Engineer: The target is a Roadblock/LAMTOR2 domain-containing protein from Nitrososphaerota, possibly just one domain of it: MEIITQQMAQRVKQADPYNQILHLDSTIRFVGRIKDRKLITFARKVSAAPLLDEELSNMVHYQASVKASWDEMFNEKLGKTNWMITSKEKVKLVTLFLDDGLLILSTEPDSEHDEIIQKIKNLNVKL

The starting design is a 64-residue minibinder: MTKKEAEERLEAVLEEAGLDEESTRDFRVLLQMIFRLYKDPEKIERQFEALIEKAELMGRVARQ

The two are predicted to dock like this:
């Protein structure tokens, strides 16, 4: 097998879309997919120590999905919600609205969230 | 306020709000989270009142 072909196969195996998103920017700590109020798939930066235990993380993800649903109630008049951001002292929580769920990220508080969002859109991965 | 009192007040608000099943379930889960997360009665009451106000707002919007 040619080395280029092996590198492509390696990249496809490593190209789990959540890991691809995780590595788009050094400030991304976590990316996950939420469907029906539950985190169903995620990737986490190994070097970033978790800020919350599992129970609290589940509560945060549930709350984020509820807030997203609340924002959608005005879609008929204001158009669809593209994304939401909660900027906290220790983390930014970024929620992207997908056709069939949400993509939630946590980033360093000083991240360039607009650039991250654009990089995710340009990646154009299937989620 | 006791958890039972909070649950009774929330159910009354949800009945009047007329929200769909998913929204109604969301509010019930969020109430349980408030009592799970906090022990301080003042924090519980503040979070509970904010939850009630949101349910009432959503009911008004849904009726438009």
């Amino acid at each position: 097998m040619e080395i280029i072909t092996q590198q492509m196969a390696q990249r496809v195996k490593q190209a789990d879309p959540y890991n691809q998103i995780l590595h788009l920017d050094s400030t991304i700590r976590f990316v996950g997919r939420i469907k029906d109020r539950k985190l169903i798939t995620f990737a986490r930066k190994v070097s970033a120590a978790p800020l919350l235990d599992e129970e609290l993380s589940n509560m945060v993800h549930y709350q984020a999905s509820v807030k997203a649903s609340w924002d959608e109630m005005f879609n008929e008049k204001l158009g669809k919600t593209n994304w939401m951001i909660t900027s906290k002292e220790k983390v930014k929580l970024v929620t992207l609205f997908l056709d069939d769920g949400l993509l939630i990220l946590s980033t360093e508080p000083d991240s360039e969230h607009d650039e991250i969002i654009q990089k995710i859109k340009n990646l154009n991965v299937k989620l | 306020m006791t958890k039972k009192e909070a649950e009774e007040r929330l159910e009354a608000v949800l009945e009047e709000a007329g929200l769909d099943e998913e929204s109604t379930r969301d509010f019930r889960v969020l109430l349980q989270m408030i009592f799970r997360l906090y022990k301080d009665p003042e924090k519980i009451e503040r979070q509970f009142e904010a939850l009630i106000e949101k349910a009432e707002l959503m009911g008004r919007v849904a009726r438009q």

Where do they meet?

Analyst: The binder's second and third helices cover a helical stretch of the target, including Glu55, Met59, Tyr62, Val66, Trp70 and Met73, and reach Arg37 in a loop. All structures here are models, and every binding outcome is a prediction drawn from them, with nothing measured. Each variant is compared with its parent, the best design so far.

Engineer: Take L37A/M58F. The binder's Leu37 grazes the target's Leu56, and Met58, in the third helix, rests against Trp70 and Met73.

Analyst: It scores below the parent. The model cannot place it reliably, so lost bulk at 37 and a rigid ring at 58 both remain suspects.

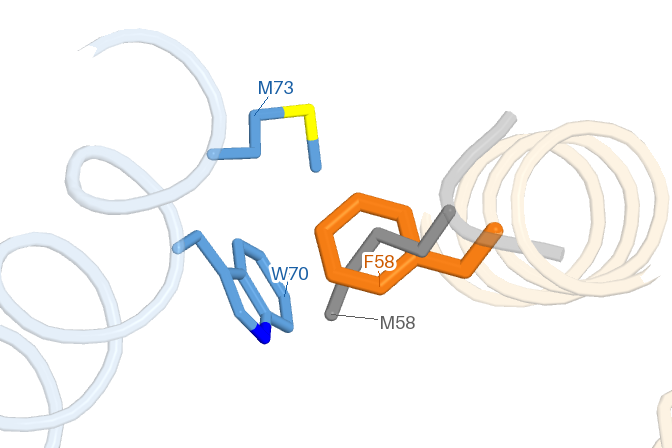
M58F beside the target's Trp70 and Met73, with the old side chain gray, the new one orange and target residues blue. The close-ups each come from a single predicted structure, whose polar contacts are dashed; the text follows the consensus of the predictions, so the two can differ.

Engineer: What about F27Y/L37M? Both are in the second helix, where Phe27 lies against the target's Trp70 and Leu37 skims Leu56.

Analyst: Computed binding goes down, again without a dependable pose. Tyrosine's hydroxyl may be costly to bury, but the methionine could also be responsible.

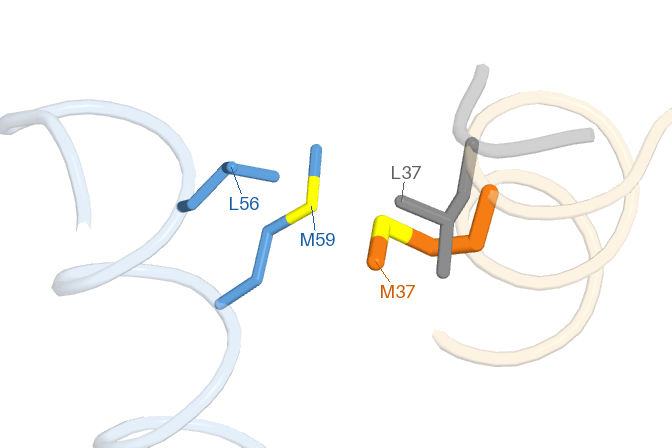
L37M with the target's Leu56 and Met59.

Engineer: In M33F/K54Q, the binder's Met33 starts against the target's Met59, and Lys54 against Trp70.

Analyst: The variant scores level with the parent, which stays. Phe33 touches Tyr62 as well as Met59, and Gln54 keeps the Trp70 contact. Either both are tolerated or their effects cancel.

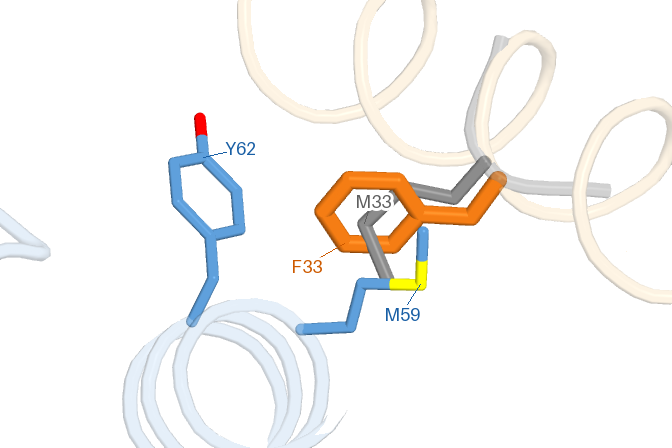
M33F with the target's Met59 and Tyr62.

Engineer: And D26H? The binder's Asp26 forms a salt bridge with the target's Arg37, hydrogen-bonds to Tyr62 and touches Val66.

Analyst: Computed binding drops sharply, and no trustworthy pose emerges. Histidine is bulkier and lacks the negative charge, so the likely cause is losing a compact carboxylate that serves both arginine and tyrosine.

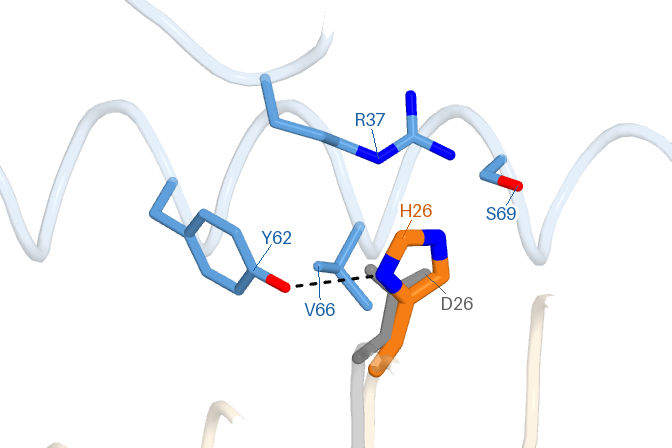
D26H with the target's Arg37, Tyr62, Val66 and Ser69.

Engineer: E22Q/M33H changes Glu22, which also forms a salt bridge with the target's Arg37, and Met33, which contacts Met59.

Analyst: This scores above the parent and replaces it. Gln22 stays against Arg37 without the salt bridge. His33 touches Met59 and Tyr62 and hydrogen-bonds to Gln63, which the binder's Leu30 now contacts too. A ring that can both pack and hydrogen-bond plausibly suits this partly polar patch, though Gln22 may contribute.

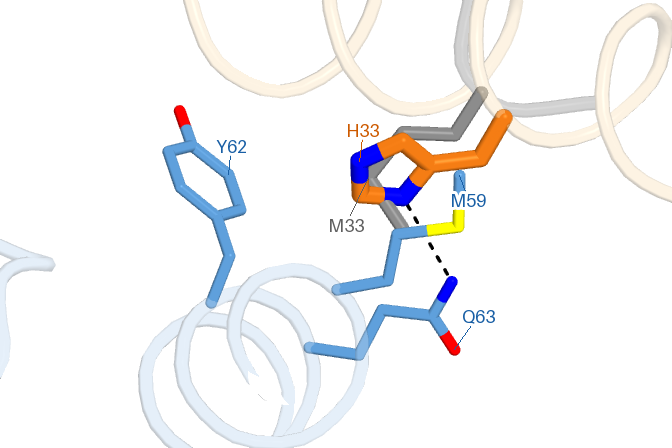
M33H with the target's Met59, Tyr62 and Gln63.

Engineer: How about R36N/K54H? The binder's Arg36 pairs with the target's Glu55 and leans on Met59, while Lys54 lies along Trp70.

Analyst: It scores far below the parent, and its placement is uncertain. Both substitutions shorten a long side chain, so lost reach may matter at either position.

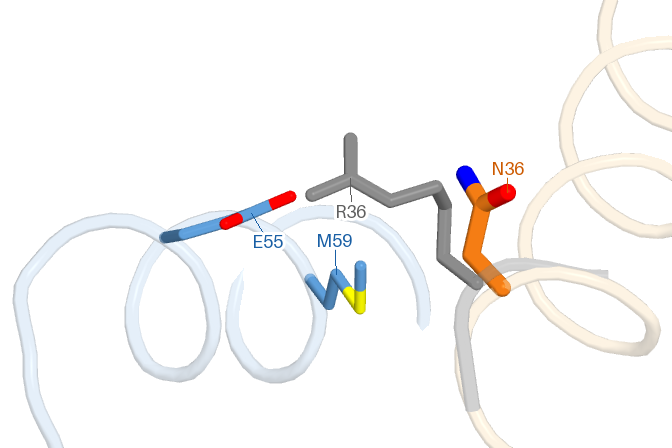
R36N with the target's Glu55 and Met59.

Engineer: What does K54R do alone, at that same contact with Trp70?

Analyst: Computed binding is essentially unchanged, so lysine stays. Arg54 also lies against Trp70, probably because both residues offer a long chain and a positive charge, which suit an aromatic ring.

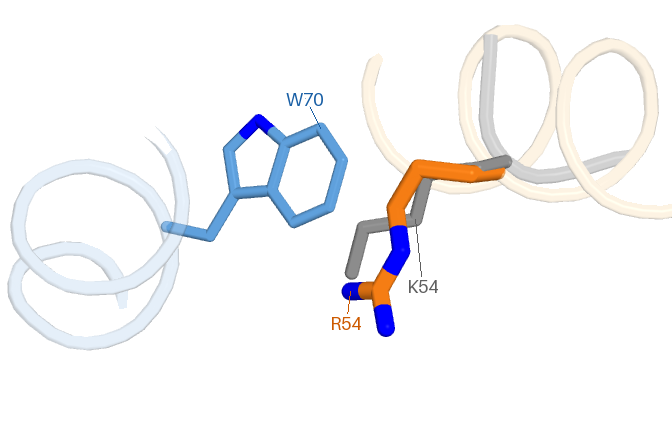
K54R with the target's Trp70.

Engineer: Consider S23D/R25I/F48L. The binder's Arg25 just brushes the target's Tyr62. Ser23 and, in the third helix, Phe48 have no lasting contact with the target.

Analyst: Computed binding goes up, and all three carry forward. Asp23 lightly touches Ser69 and Trp70, Ile25 still only brushes Tyr62, and Leu48 stays off the interface. These contacts explain little. The binder's own packing or charge balance might be involved.

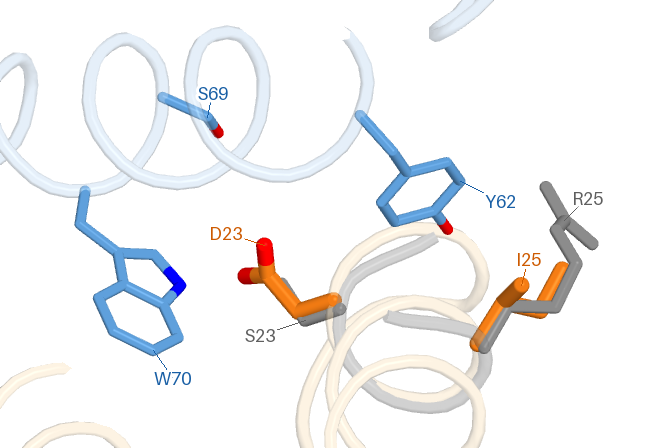
R25I and S23D with the target's Tyr62, Ser69 and Trp70.

Engineer: Then Q22N/D26P/F27M. Gln22 touches the target's Arg37, Asp26 engages Arg37, Tyr62 and Val66, and Phe27 meets Trp70.

Analyst: The variant falls far below the parent, with no credible pose. Proline removes the carboxylate and tends to disrupt helices. That would fit the D26H result, although the other substitutions could add to the loss.

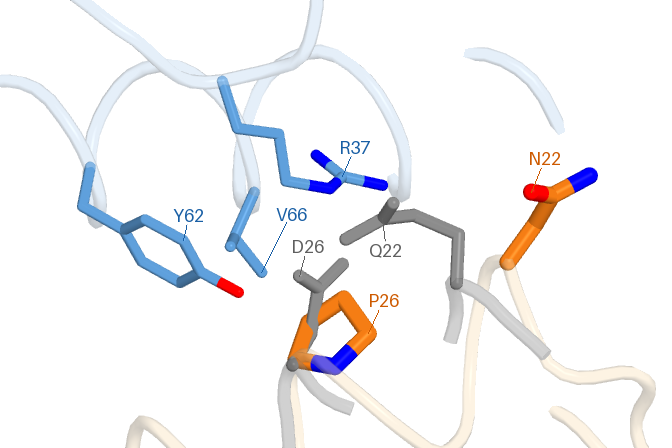
D26P and Q22N with the target's Arg37, Tyr62 and Val66.

Engineer: H33M/M58L puts methionine back where His33 contacts the target's Met59, Tyr62 and Gln63, and changes Met58, next to Trp70 and Met73.

Analyst: Computed binding goes down. Met33 retains only Met59, and the binder's Leu30 loses Gln63, while Leu58 keeps both of its neighbours. This supports a role for histidine's interactions, without clearing the leucine.

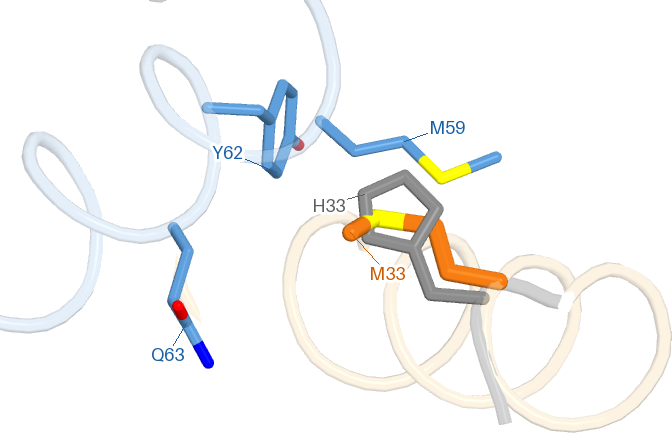
H33M with the target's Met59, Tyr62 and Gln63.

Engineer: What happens with R36Y/L37I? Arg36 has its salt bridge to the target's Glu55, and both it and the binder's Leu37 touch Met59 in this parent.

Analyst: It scores above the parent and takes its place. Tyr36 lies against Glu55, Leu56 and Met59, and Ile37 keeps the Met59 contact. A broad ring covering this patch may outweigh an exposed salt bridge, though the isoleucine's share is unknown.

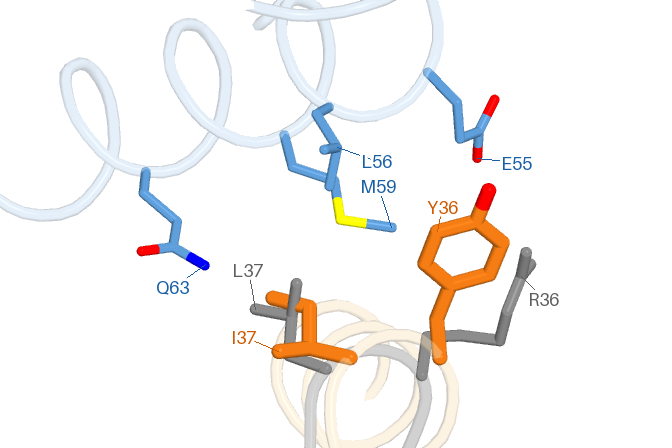
R36Y and L37I with the target's Glu55, Leu56, Met59 and Gln63.

Engineer: F27A trims the binder's ring beside the target's Trp70 to a methyl group. How does it fare?

Analyst: Below the parent. Ala27 hardly reaches Trp70, and a new hydrogen bond from the binder's Asp23 to that tryptophan does not make up for it. Since this substitution is alone, it suggests the phenyl ring supplies useful packing.

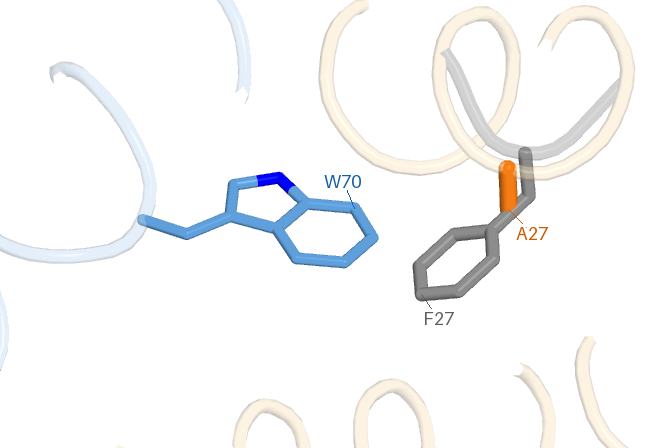
F27A with the target's Trp70.

Engineer: I25F/F27Y changes Ile25, at the edge of the target's Tyr62, and again Phe27, against Trp70.

Analyst: Computed binding goes down steeply. Phe25 still only skims Tyr62 and Tyr27 still meets Trp70, so the contacts don't account for it. Both variants containing Tyr27 lose ground, hinting at an unwelcome hydroxyl, but neither isolates it.

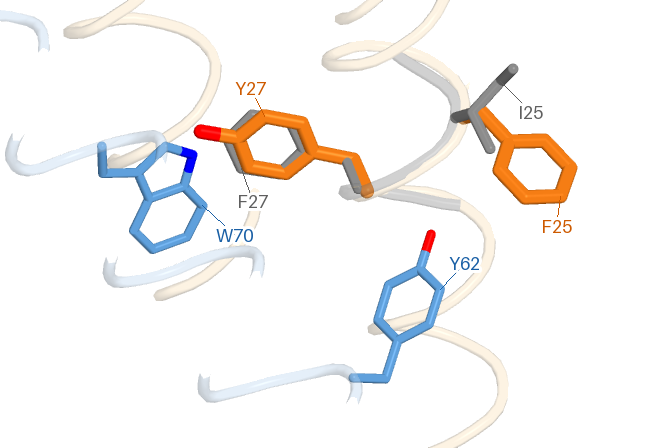
F27Y and I25F with the target's Tyr62 and Trp70.

Engineer: And I25T/F27L/K54E? Ile25 grazes the target's Tyr62, while Phe27 and Lys54 both adjoin Trp70.

Analyst: That scores far below the parent, although each new residue keeps the same neighbour. Trp70 now has a smaller, nonaromatic partner at 27 and a negative charge at 54. Either might fit less well, and threonine may also weaken the helix.

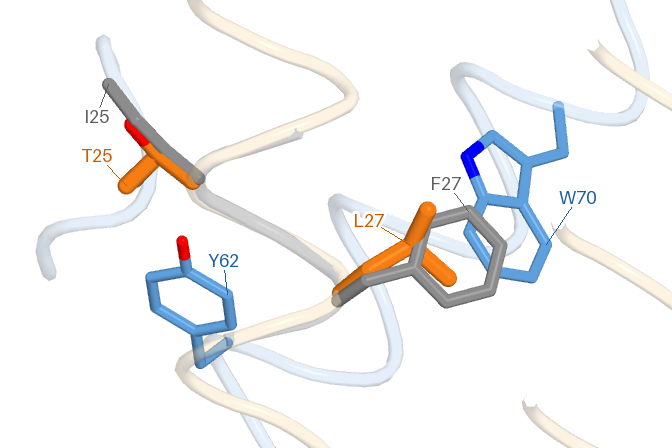
F27L and I25T with the target's Tyr62 and Trp70.

Engineer: V29F/M58F adds rings where the binder's Val29 contacts the target's Tyr62 and Met58 now contacts just Trp70.

Analyst: There is a large fall in computed binding. Phe29 stays against Tyr62, and Phe58 touches both Trp70 and Met73. The contacts show no obvious fault, though either ring may be too bulky for its place.

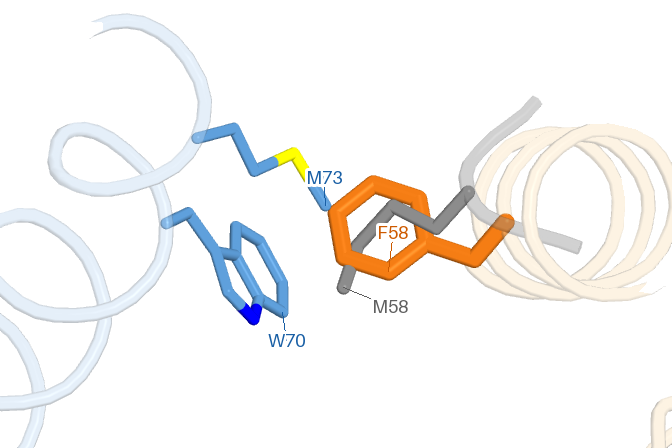
M58F with the target's Trp70 and Met73.

Engineer: What about D23W/F27V/M58Y? Asp23 lightly touches the target's Ser69 and Trp70, and Phe27 and Met58 both rest on Trp70.

Analyst: The variant scores below the parent. Trp23 hydrogen-bonds to Ser69, both it and Tyr58 contact Trp70 and Met73, and Val27 still reaches Trp70. However, the binder's Leu30 loses Trp70, so the new rings may displace existing packing.

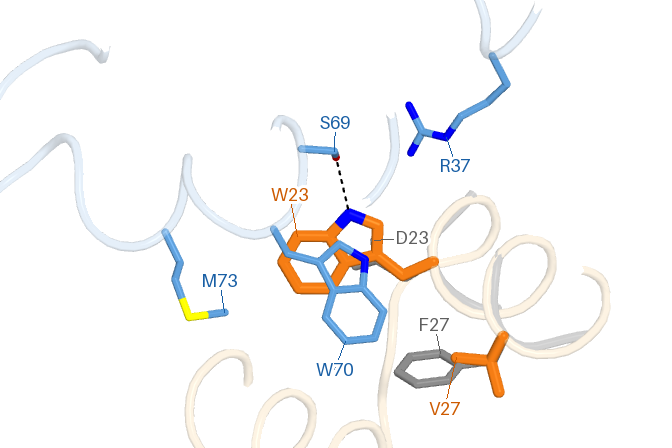
D23W and F27V with the target's Arg37, Ser69, Trp70 and Met73.

Engineer: F27W/H33D changes Phe27, beside the target's Trp70, and His33, which touches Met59 and Tyr62 and hydrogen-bonds to Gln63.

Analyst: Computed binding goes far down, and the model settles on no reliable arrangement. Tryptophan may crowd position 27, and aspartate would bring a charge to a spot where methionine, phenylalanine and histidine all pack.

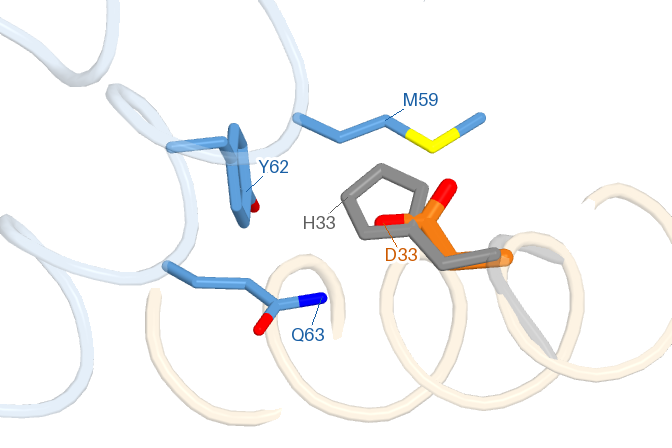
H33D with the target's Met59, Tyr62 and Gln63, the variant laid onto the parent's pose.

Engineer: And F35L? Phe35 is in the binder's second helix and makes no consistent contact with the target.

Analyst: It scores above the parent and is kept. Leu35 makes no steady contact either, so the interface doesn't explain the gain. An effect on the binder's own packing is possible.

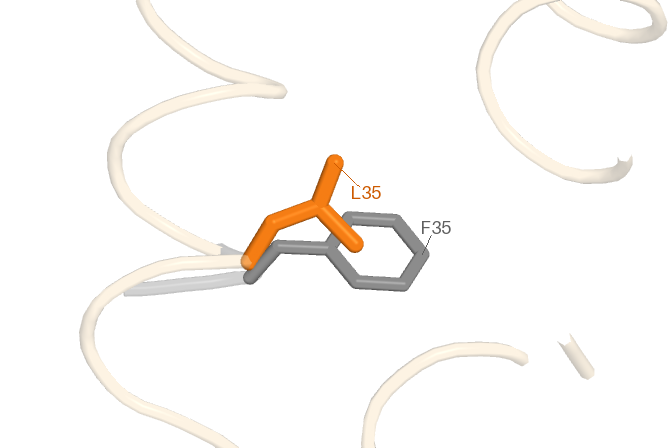
F35L, with no target residue close enough to be drawn.

Engineer: Which design comes out best overall?

Analyst: That one, carrying E22Q/S23D/R25I/M33H/F35L/R36Y/L37I/F48L. Its computed binding is far above the starting design's, and its interface is modelled with confidence. The sequence is: MTKKEAEERLEAVLEEAGLDEQDTIDFRVLLQHILYIYKDPEKIERQLEALIEKAELMGRVARQ

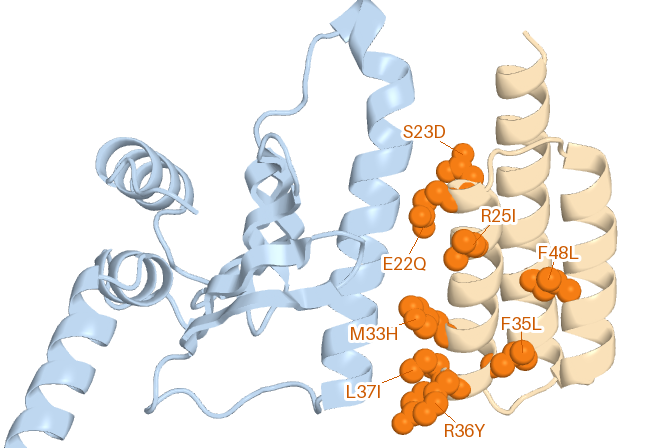
The whole final complex, with the target pale blue, the binder pale orange and side chains that differ from the start as orange spheres.

Engineer: So what does this target want from a binder?

Analyst: The predictions favor a second helix with aspartate at 26, for the target's Arg37 and Tyr62, and phenylalanine at 27, for Trp70. Single substitutions support both. They also favor histidine at 33, packing against Met59 and Tyr62 while hydrogen-bonding to Gln63, and tyrosine at 36 with isoleucine at 37 around Met59, though these gains come from combined substitutions.

The binder's Val29 and Leu30 supply modest hydrophobic side chains against Tyr62 and Trp70. From the third helix, lysine or arginine at 54 and a flexible methionine at 58 complete the cover of Trp70. Salt bridges at 22 and 36 appear dispensable, and leucine at 35 helps from outside the interface.

The predictions argue against losing the carboxylate at 26 or trimming the ring at 27. Less certainly, they disfavor other aromatics at 27, rings at 29 or 58, acids at 33 or 54, and a short side chain at 36. Extra contacts alone do not ensure better computed binding.